The target is fungal non-histone chromosomal protein 6.

Target sequence: MPKAAKGKSGKVEKRRGKKDPNAPKRGLSAYMFFANEQRENVREENPGVSFGQVGKILGERWKALSDKQRAPYEAKAAADKKRYEDEKQAYNAQADGDEEESS

Starting nanobody, numbered sequentially along the chain: QVQLQESGGGLVQPGGSLRLSCAASGLSVELYDMGWFRQAPGKEREFVAMIEGGRGYTDYADSVKGRFTISRDNGKNTVYLQMDSLKPEDTAVYYCAAIVWDPDAPGGGFRVYSWGQGTQVTVSS

Predicted complex (target, then binder):
């Protein structure tokens, strides 16, 4: 009777990734940078509106922007994506080096 | 990879209190809008509370205003829902959510980007 059942998983189950509070954090989209910048204005101009109503107004305003008006937010999103990718790369390199085996 | 993990649910008597926690990884609770939703048996999932990224402005469903308080600890990357003066109507599974602004979202400019798995809250004599 052959005994071939013991596949070597080898993975430490990536314990670090899913619940690690130091894991890299995703950045914001261009629309999210816009919304974060503009929602105070929306509330000041529309006192008493709910969270959902603020979101609706922001969506309408975003759709009304020209490409030129969107460009600053796209630049912020691109920079934040770069930051995230750099942090992810460093985090993955640290994970490879954290094991007892070698540093 | 974004993950949200709720805890703190349980059985409580009417008038009692519970504090729910939502530990986040893969996103910043300081930068993302975060919220709590709930789903009672036989009902649709409904909005309960949210806290905006940045300044931390809060908003609440009318049914919980004055009784529930959302807060966060940016250092622990965790969001909380303090629930006081609980009523049987508050019985539901409570879900933590990360909210994003999406101009194409039906009926509004936001959608839920990521849901937690839920924690049961039961308010019963």
């Amino acid at each position: 009777m052959p005994k071939a059942a013991k596949g070597k998983s080898g993975k430490v189950e990536k314990r670090r990734g899913k619940k690690d509070p130091n894991a890299p954090k995703r950045g914001l989209s261009a629309y999210m940078f816009f919304a974060n910048e503009q929602r105070e204005n929306v509330r000041e101009e529309n006192p008493g509106v709910s969270f959902g109503q603020v979101g609706k107004i922001l969506g309408e305003r975003w759709k009304a922007l020209s490409d030129k008006q969107r460009a600053p937010y796209e630049a912020k999103a691109a920079a934040d994506k770069k930051r995230y990718e750099d942090e992810k790369q460093a985090y993955n390199a640290q994970a490879d080096g954290d094991e007892e085996e070698s540093s | 990879q974004v993950q949200l993990q709720e805890s703190g649910g349980g059985l409580v008597q009417p008038g009692g209190s519970l504090r729910l926690s939502c530990a986040a990884s893969g996103l910043s609770v300081e930068l993302y809008d975060m919220g709590w939703f709930r789903q009672a048996p036989g009902k649709e999932r409904e909005f309960v509370a949210m806290i905006e990224g940045g300044r931390g402005y809060t908003d609440y469903a009318d049914s919980v205003k004055g009784r529930f308080t959302i807060s966060r600890d940016n250092g622990k990357n965790t969001v909380y829902l303090q629930m006081d003066s609980l009523k049987p109507e508050d019985t539901a599974v409570y879900y933590c959510a990360a909210i994003v602004w999406d101009p194409d979202a039906p009926g509004g400019g936001f959608r839920v980007y990521s849901w937690g798995q839920g924690t049961q809250v039961t308010v019963s004599s």

All structures and binding effects described here are inferred by computation, not measured.

The first candidate has aspartate in place of Gly53, histidine in place of Arg55, alanine in place of Val100 and proline in place of Asp104. Per the predictions, this set appears to compromise binding severely. In the starting binder, Gly53 hydrogen-bonds through its backbone to target Arg39, Val100 rests on target Met32, and Arg55 and Asp104 form salt bridges with target Glu40 and Lys63, respectively. The variant has no reliable modelled pose, so the loss of those charge pairs is only a plausible cause.

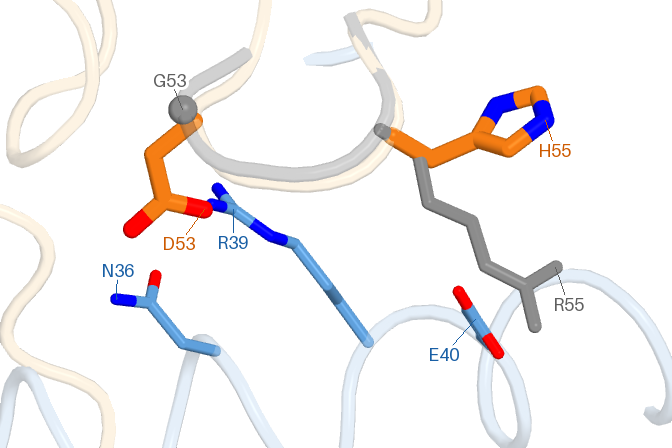
Histidine in place of Arg55 and aspartate in place of Gly53, laid onto the earlier pose, with old side chains gray, new ones orange and target Asn36, Arg39 and Glu40 blue. Each close-up shows one of several predicted models, with close polar atoms joined by dashes; only those that persist from model to model count as bonds in the text.

If the starting binder had tyrosine in place of Gly26, tyrosine in place of Glu52, tryptophan in place of Asp59 and asparagine in place of Pro103, predicted binding would be greatly weakened. Again no dependable pose emerges. Tyrosine cannot reproduce the salt bridges from binder Glu52 to target Arg39 and Arg43, and asparagine may poorly replace a proline ring lying against target Tyr31 and Trp62. No single substitution can be blamed.

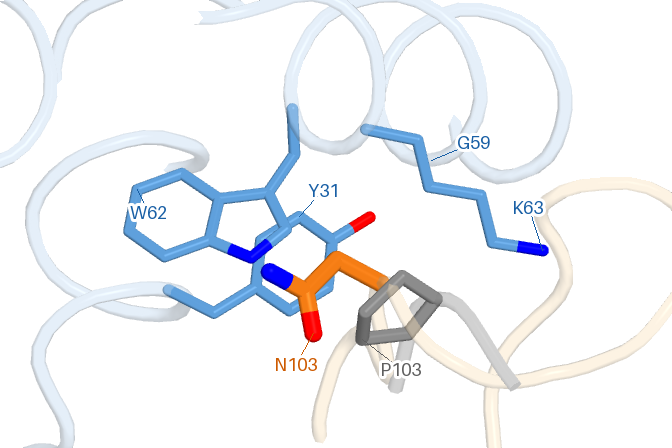
Asparagine in place of Pro103, laid onto the earlier pose, with target Tyr31, Gly59, Trp62 and Lys63.

With tyrosine in place of Trp101 and leucine in place of Phe110, both in CDR3, binding is predicted to be enhanced. Binder Tyr101 keeps the tryptophan's contacts with target Tyr31, Ala35 and Gly55, trades Phe51 and Val54 for Leu58 and Arg39, and hydrogen-bonds to that arginine. A ring tipped with a hydroxyl plausibly suits this nonpolar patch with its charged edge. Binder Leu110 stays on target Phe51 but leaves target Gly52. Both substitutions are carried into the running best.

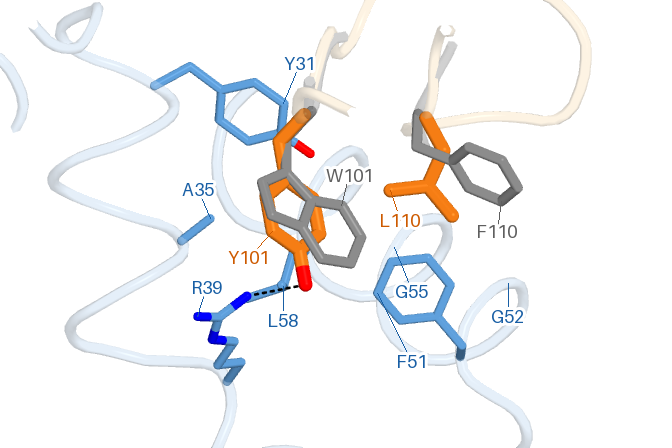
Tyrosine in place of Trp101 and leucine in place of Phe110, with target Tyr31, Ala35, Arg39, Phe51 and Leu58.

Valine in place of Tyr32, within the binder's CDR1, is predicted to disfavor binding. The tyrosine lies against target Leu28 and Met32 and hydrogen-bonds to the backbone of target Gly27. Valine, shorter and without a hydroxyl, keeps only Met32. Elsewhere, binder Asp59 loses hold of target Phe51, and new contacts with target Asn36 and Met32 apparently do not compensate. Tyr32 stays.

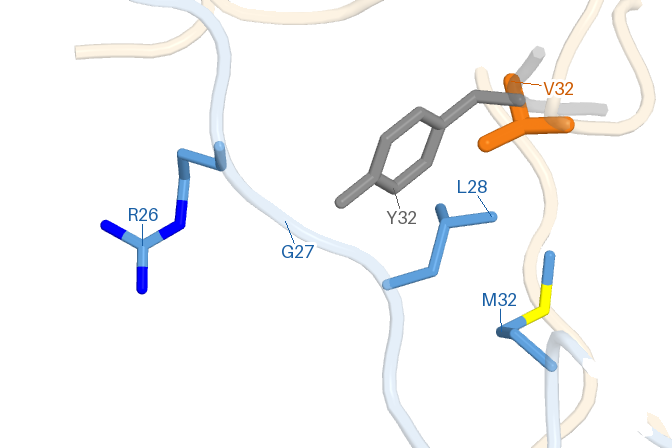
Valine in place of Tyr32, with target Arg26, Gly27, Leu28 and Met32.

For the candidate with tryptophan in place of Gly26, in CDR1, computed binding strength seems level with the running best. The backbone hydrogen bond to target Arg26 survives, while the large ring reaches target Ala23, Pro24, Tyr84 and Tyr91 and bonds to the backbone of target Gly17. The contacts do not explain why this added surface brings no gain, and the glycine is kept.

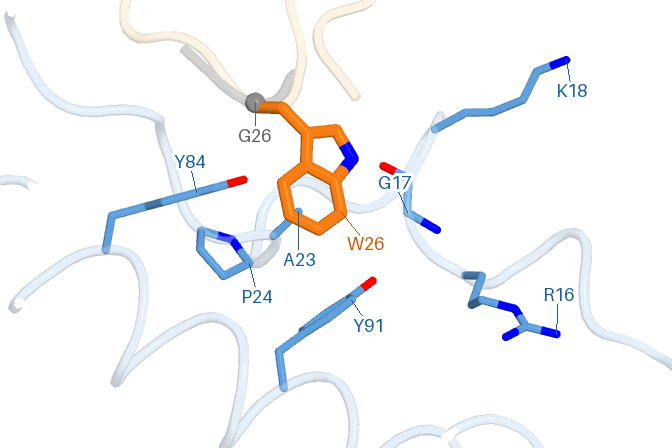
Tryptophan in place of Gly26, with target Gly17, Ala23, Pro24, Tyr84 and Tyr91.

Glycine in place of Asp59, in CDR2, appears beneficial to modelled binding. The aspartate touches target Phe51 and hydrogen-bonds to its backbone, whereas glycine hardly reaches it. The pose shifts, however, bringing binder Phe47 and Tyr57 onto Phe51 as binder Asp33 moves off it. Removing a charged side chain may let this nonpolar ring settle among aromatic neighbours. This candidate becomes the running best.

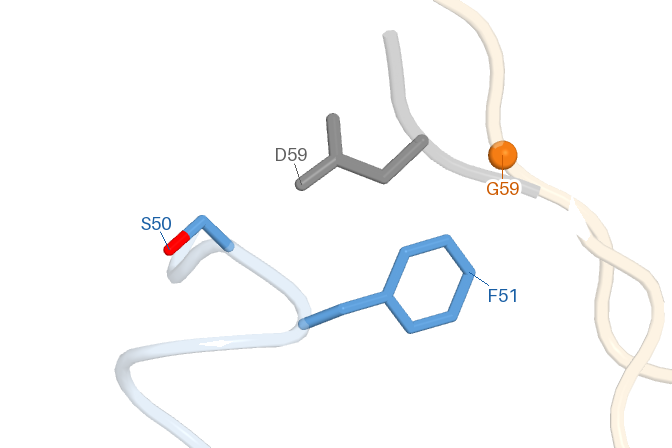
Glycine in place of Asp59, with target Ser50 and Phe51.

Per the computation, isoleucine in place of Gly54 together with arginine in place of Tyr57, both in CDR2, appears to compromise binding. Binder Ile54 gains contact with target Asn36. Binder Arg57 forms a salt bridge with target Glu40 but also sits close to target Arg43, and repulsion between the positive charges may outweigh the new pairing. The pose also shifts, parting binder Phe47 from target Phe51. Neither substitution is kept.

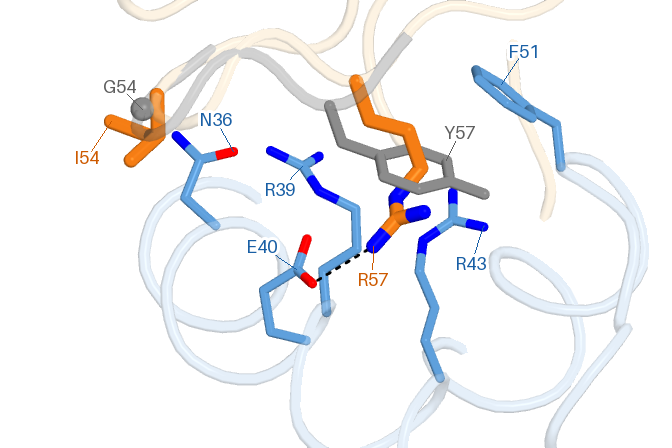
Arginine in place of Tyr57 and isoleucine in place of Gly54, with target Asn36, Glu40, Arg43 and Phe51.

If the binder had glutamine in place of Tyr32, glutamine in place of Glu52, glutamate in place of Tyr101 and valine in place of Pro106, binding would be expected to fall sharply. No trustworthy pose is found. The set removes the binder rings lying on target Met32 and around target Ala35, and neutralizes the charge at position 52 that pairs with target Arg39 and Arg43. Any of these could matter, while binder Pro106 has no stable contact to lose. The running best stands.

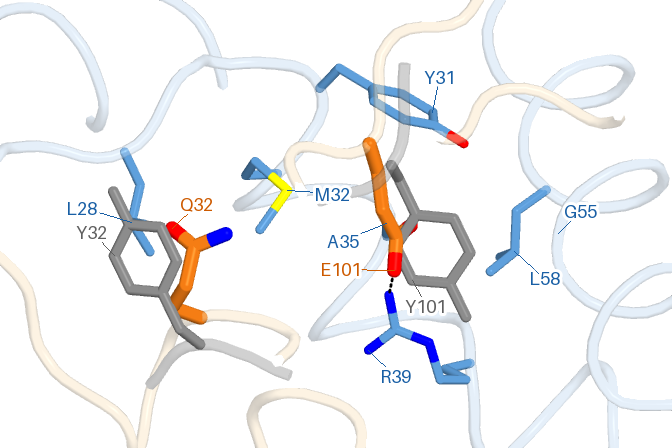
Glutamate in place of Tyr101 and glutamine in place of Tyr32, with target Leu28, Tyr31, Met32, Ala35 and Arg39.

With tyrosine in place of Leu31, isoleucine in place of Asp33, proline in place of Ala105 and aspartate in place of Tyr113, predicted binding is enhanced. In CDR3, Asp113 turns a hydrogen bond and packing contact with target Arg26 into a salt bridge, while Pro105 makes no lasting contact. In CDR1, Ile33 exchanges a salt bridge with target Arg39 for nonpolar contact with target Phe51, and binder Tyr31 rests on target Leu28 as the leucine did.

The pose shifts too. Binder Tyr101 now hydrogen-bonds to target Arg43, and the backbone of binder Arg55 to target Glu40, while binder Tyr32 leaves target Gly27 and Leu28, and binder Phe47 leaves Phe51. The credit cannot be divided, and all four substitutions join the running best.

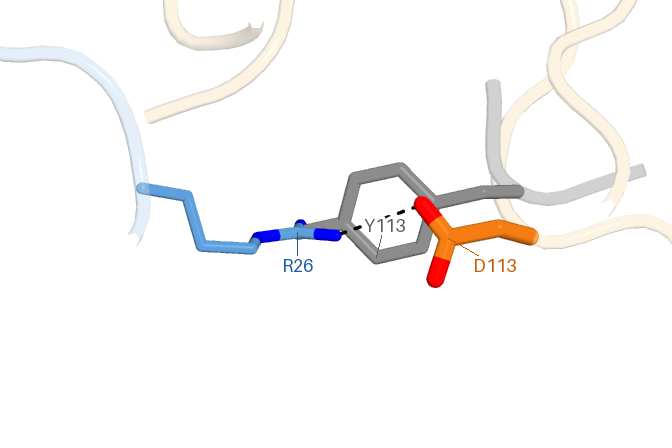
Aspartate in place of Tyr113, with target Arg26.

Tryptophan in place of Tyr101, within the binder's CDR3, is predicted to disfavor binding strongly. The larger ring keeps the tyrosine's packing partners and adds target Tyr31 and Arg39, but loses the hydrogen bond to target Arg43. Binder Ile33 also leaves target Phe51, and binder Arg55 loses its bond to target Glu40. This isolated reversal suggests that the hydroxyl and smaller size of tyrosine count for more here than extra surface. Tyr101 stays.

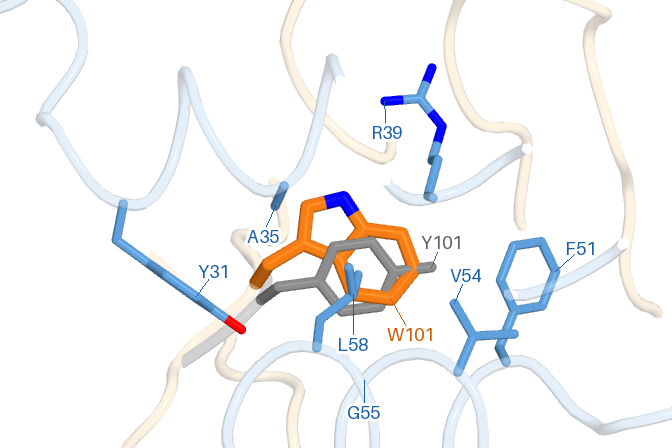
Tryptophan in place of Tyr101, with target Tyr31, Ala35, Arg39, Val54, Gly55 and Leu58.

For the variant with phenylalanine in place of Asp102, in CDR3, predicted binding strength seems about equal to that of the running best. Either side chain only grazes target Tyr31, which may be why such different chemistry matters so little. Binder Pro103 slips off target Trp62 without evident cost. The substitution is not carried forward.

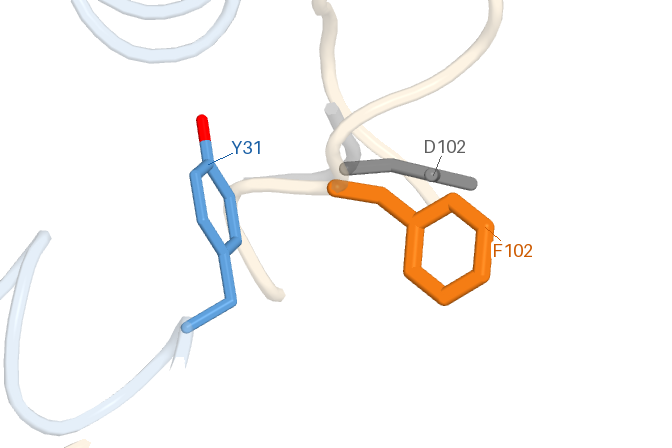
Phenylalanine in place of Asp102, with target Tyr31.

Per the modelling, alanine in place of Leu27 with arginine in place of Gly53 appears to compromise binding badly, and no credible pose results. Binder Leu27 only brushes target Lys25, though it might support CDR1 from within. The backbone of binder Gly53 bonds to target Arg39, so an arginine here could bring both crowding and a repelling charge. The pair is dropped.

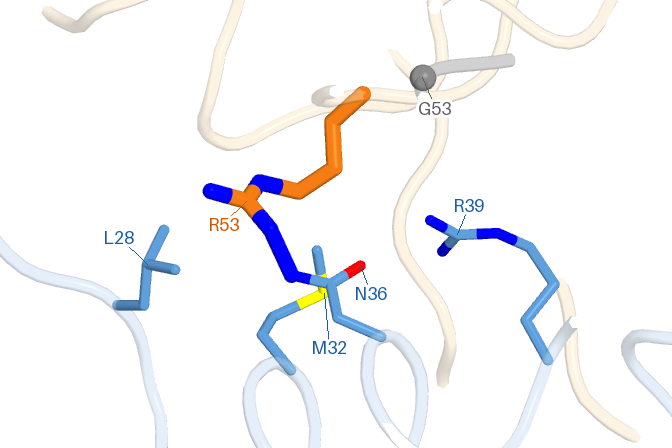
Arginine in place of Gly53, with target Leu28, Met32, Asn36 and Arg39.

If the binder carried tryptophan in place of Ser28, tyrosine in place of Arg55, methionine in place of Val112 and lysine in place of Asp113, computed binding would be much poorer. Binder Trp28 gains contact with target Lys25, Tyr55 preserves the contacts with target Glu40, and Met112 has no steady partner. Binder Lys113 reverses a charge and loses the salt bridge with target Arg26. That is the likeliest cause, though it is not tested alone. The running best is unchanged.

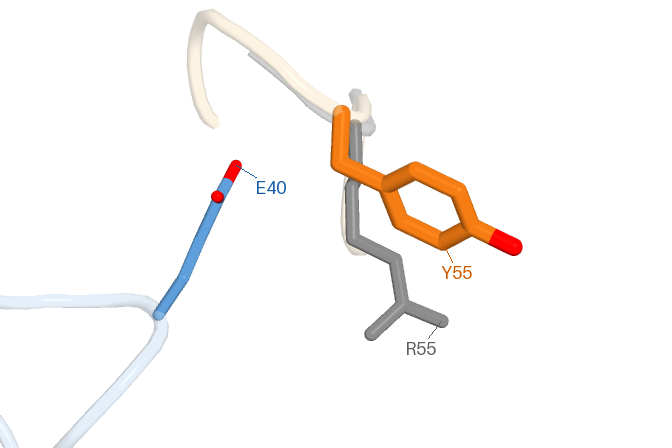
Tyrosine in place of Arg55, with target Glu40.

Valine in place of Ile99, within the binder's CDR3, has a neutral predicted influence on binding. Although Ile99 touches target Phe51 in the starting design, it has no stable contact in the running best, and neither does valine. Trimming a carbon there plausibly changes little, and the isoleucine stays.

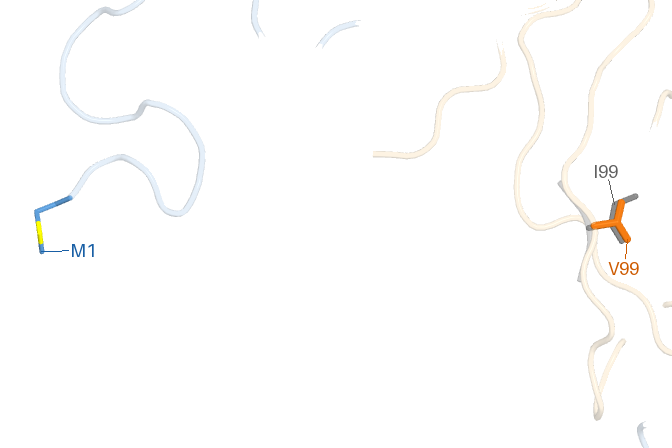
Valine in place of Ile99, with target Met1.

For the candidate with leucine in place of Gly54 and valine in place of Leu110, modelled binding strength seems lower than for the running best. Binder Leu54 gains a backbone hydrogen bond to target Glu40, and Val110 still touches target Phe51. The cost may lie elsewhere: binder Ile33 and Glu52 come away from Phe51, and binder Gly53 loses its bond to target Arg39. Both substitutions are left behind.

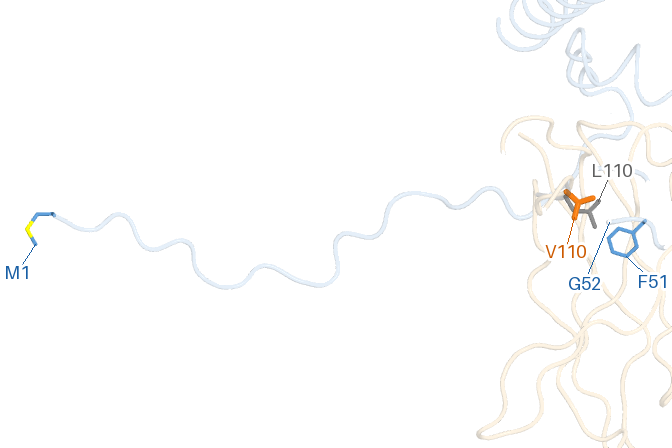
Valine in place of Leu110, with target Met1, Phe51 and Gly52.

Glutamate in place of Val100 with leucine in place of Arg111, both in CDR3, appears detrimental to predicted binding. Binder Glu100 still lies on target Met32, but a carboxylate is probably a poor partner for that nonpolar side chain. Position 111 has no consistent contact before or after. Binder Tyr101 also loses its bond to target Arg43, and binder Pro103 leaves target Trp62. The pair is not kept.

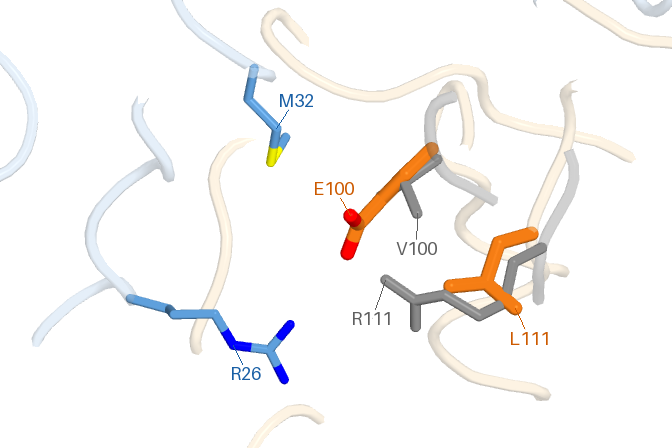
Glutamate in place of Val100 and leucine in place of Arg111, with target Arg26 and Met32.

The best design overall carries Tyr31, Ile33, Gly59, Tyr101, Pro105, Leu110 and Asp113. It is predicted to bind far better than the starting nanobody, with a confidently modelled interface.

Final sequence: QVQLQESGGGLVQPGGSLRLSCAASGLSVEYYIMGWFRQAPGKEREFVAMIEGGRGYTGYADSVKGRFTISRDNGKNTVYLQMDSLKPEDTAVYYCAAIVYDPDPPGGGLRVDSWGQGTQVTVSS

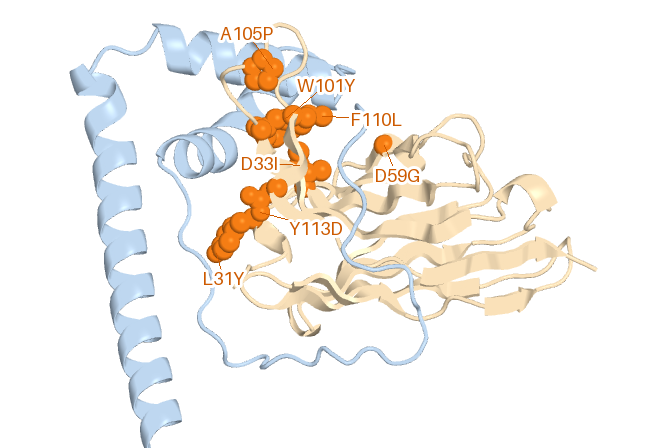
The whole final complex, with the target pale blue, the binder pale orange and side chains that differ from the start as orange spheres.

The predictions favor a binder that meets this target's arginines with acidic or hydrogen-bonding groups: Glu52 for target Arg39 and Arg43, and Asp113 for target Arg26. They favor nonpolar and aromatic side chains around target Phe51, supplied by binder Ile33, Met50, Tyr57 and Leu110. Binder Tyr32 and Val100 cover target Met32, and binder Pro103 fits against target Tyr31 and Trp62. The firmest preferences, each shown by a single substitution, are tyrosine over tryptophan at binder position 101, glycine over aspartate at 59, and tyrosine over valine at 32.

With less certainty, because the evidence comes from combined substitutions, the predictions favor keeping binder Gly53 and Gly54 and avoiding positive charge at binder positions 57 and 113, negative charge at 100 and 101, and loss of the acid at 52. Added bulk at binder position 26 or 102 brings no predicted gain, so matching the local chemistry seems to matter more than enlarging the interface.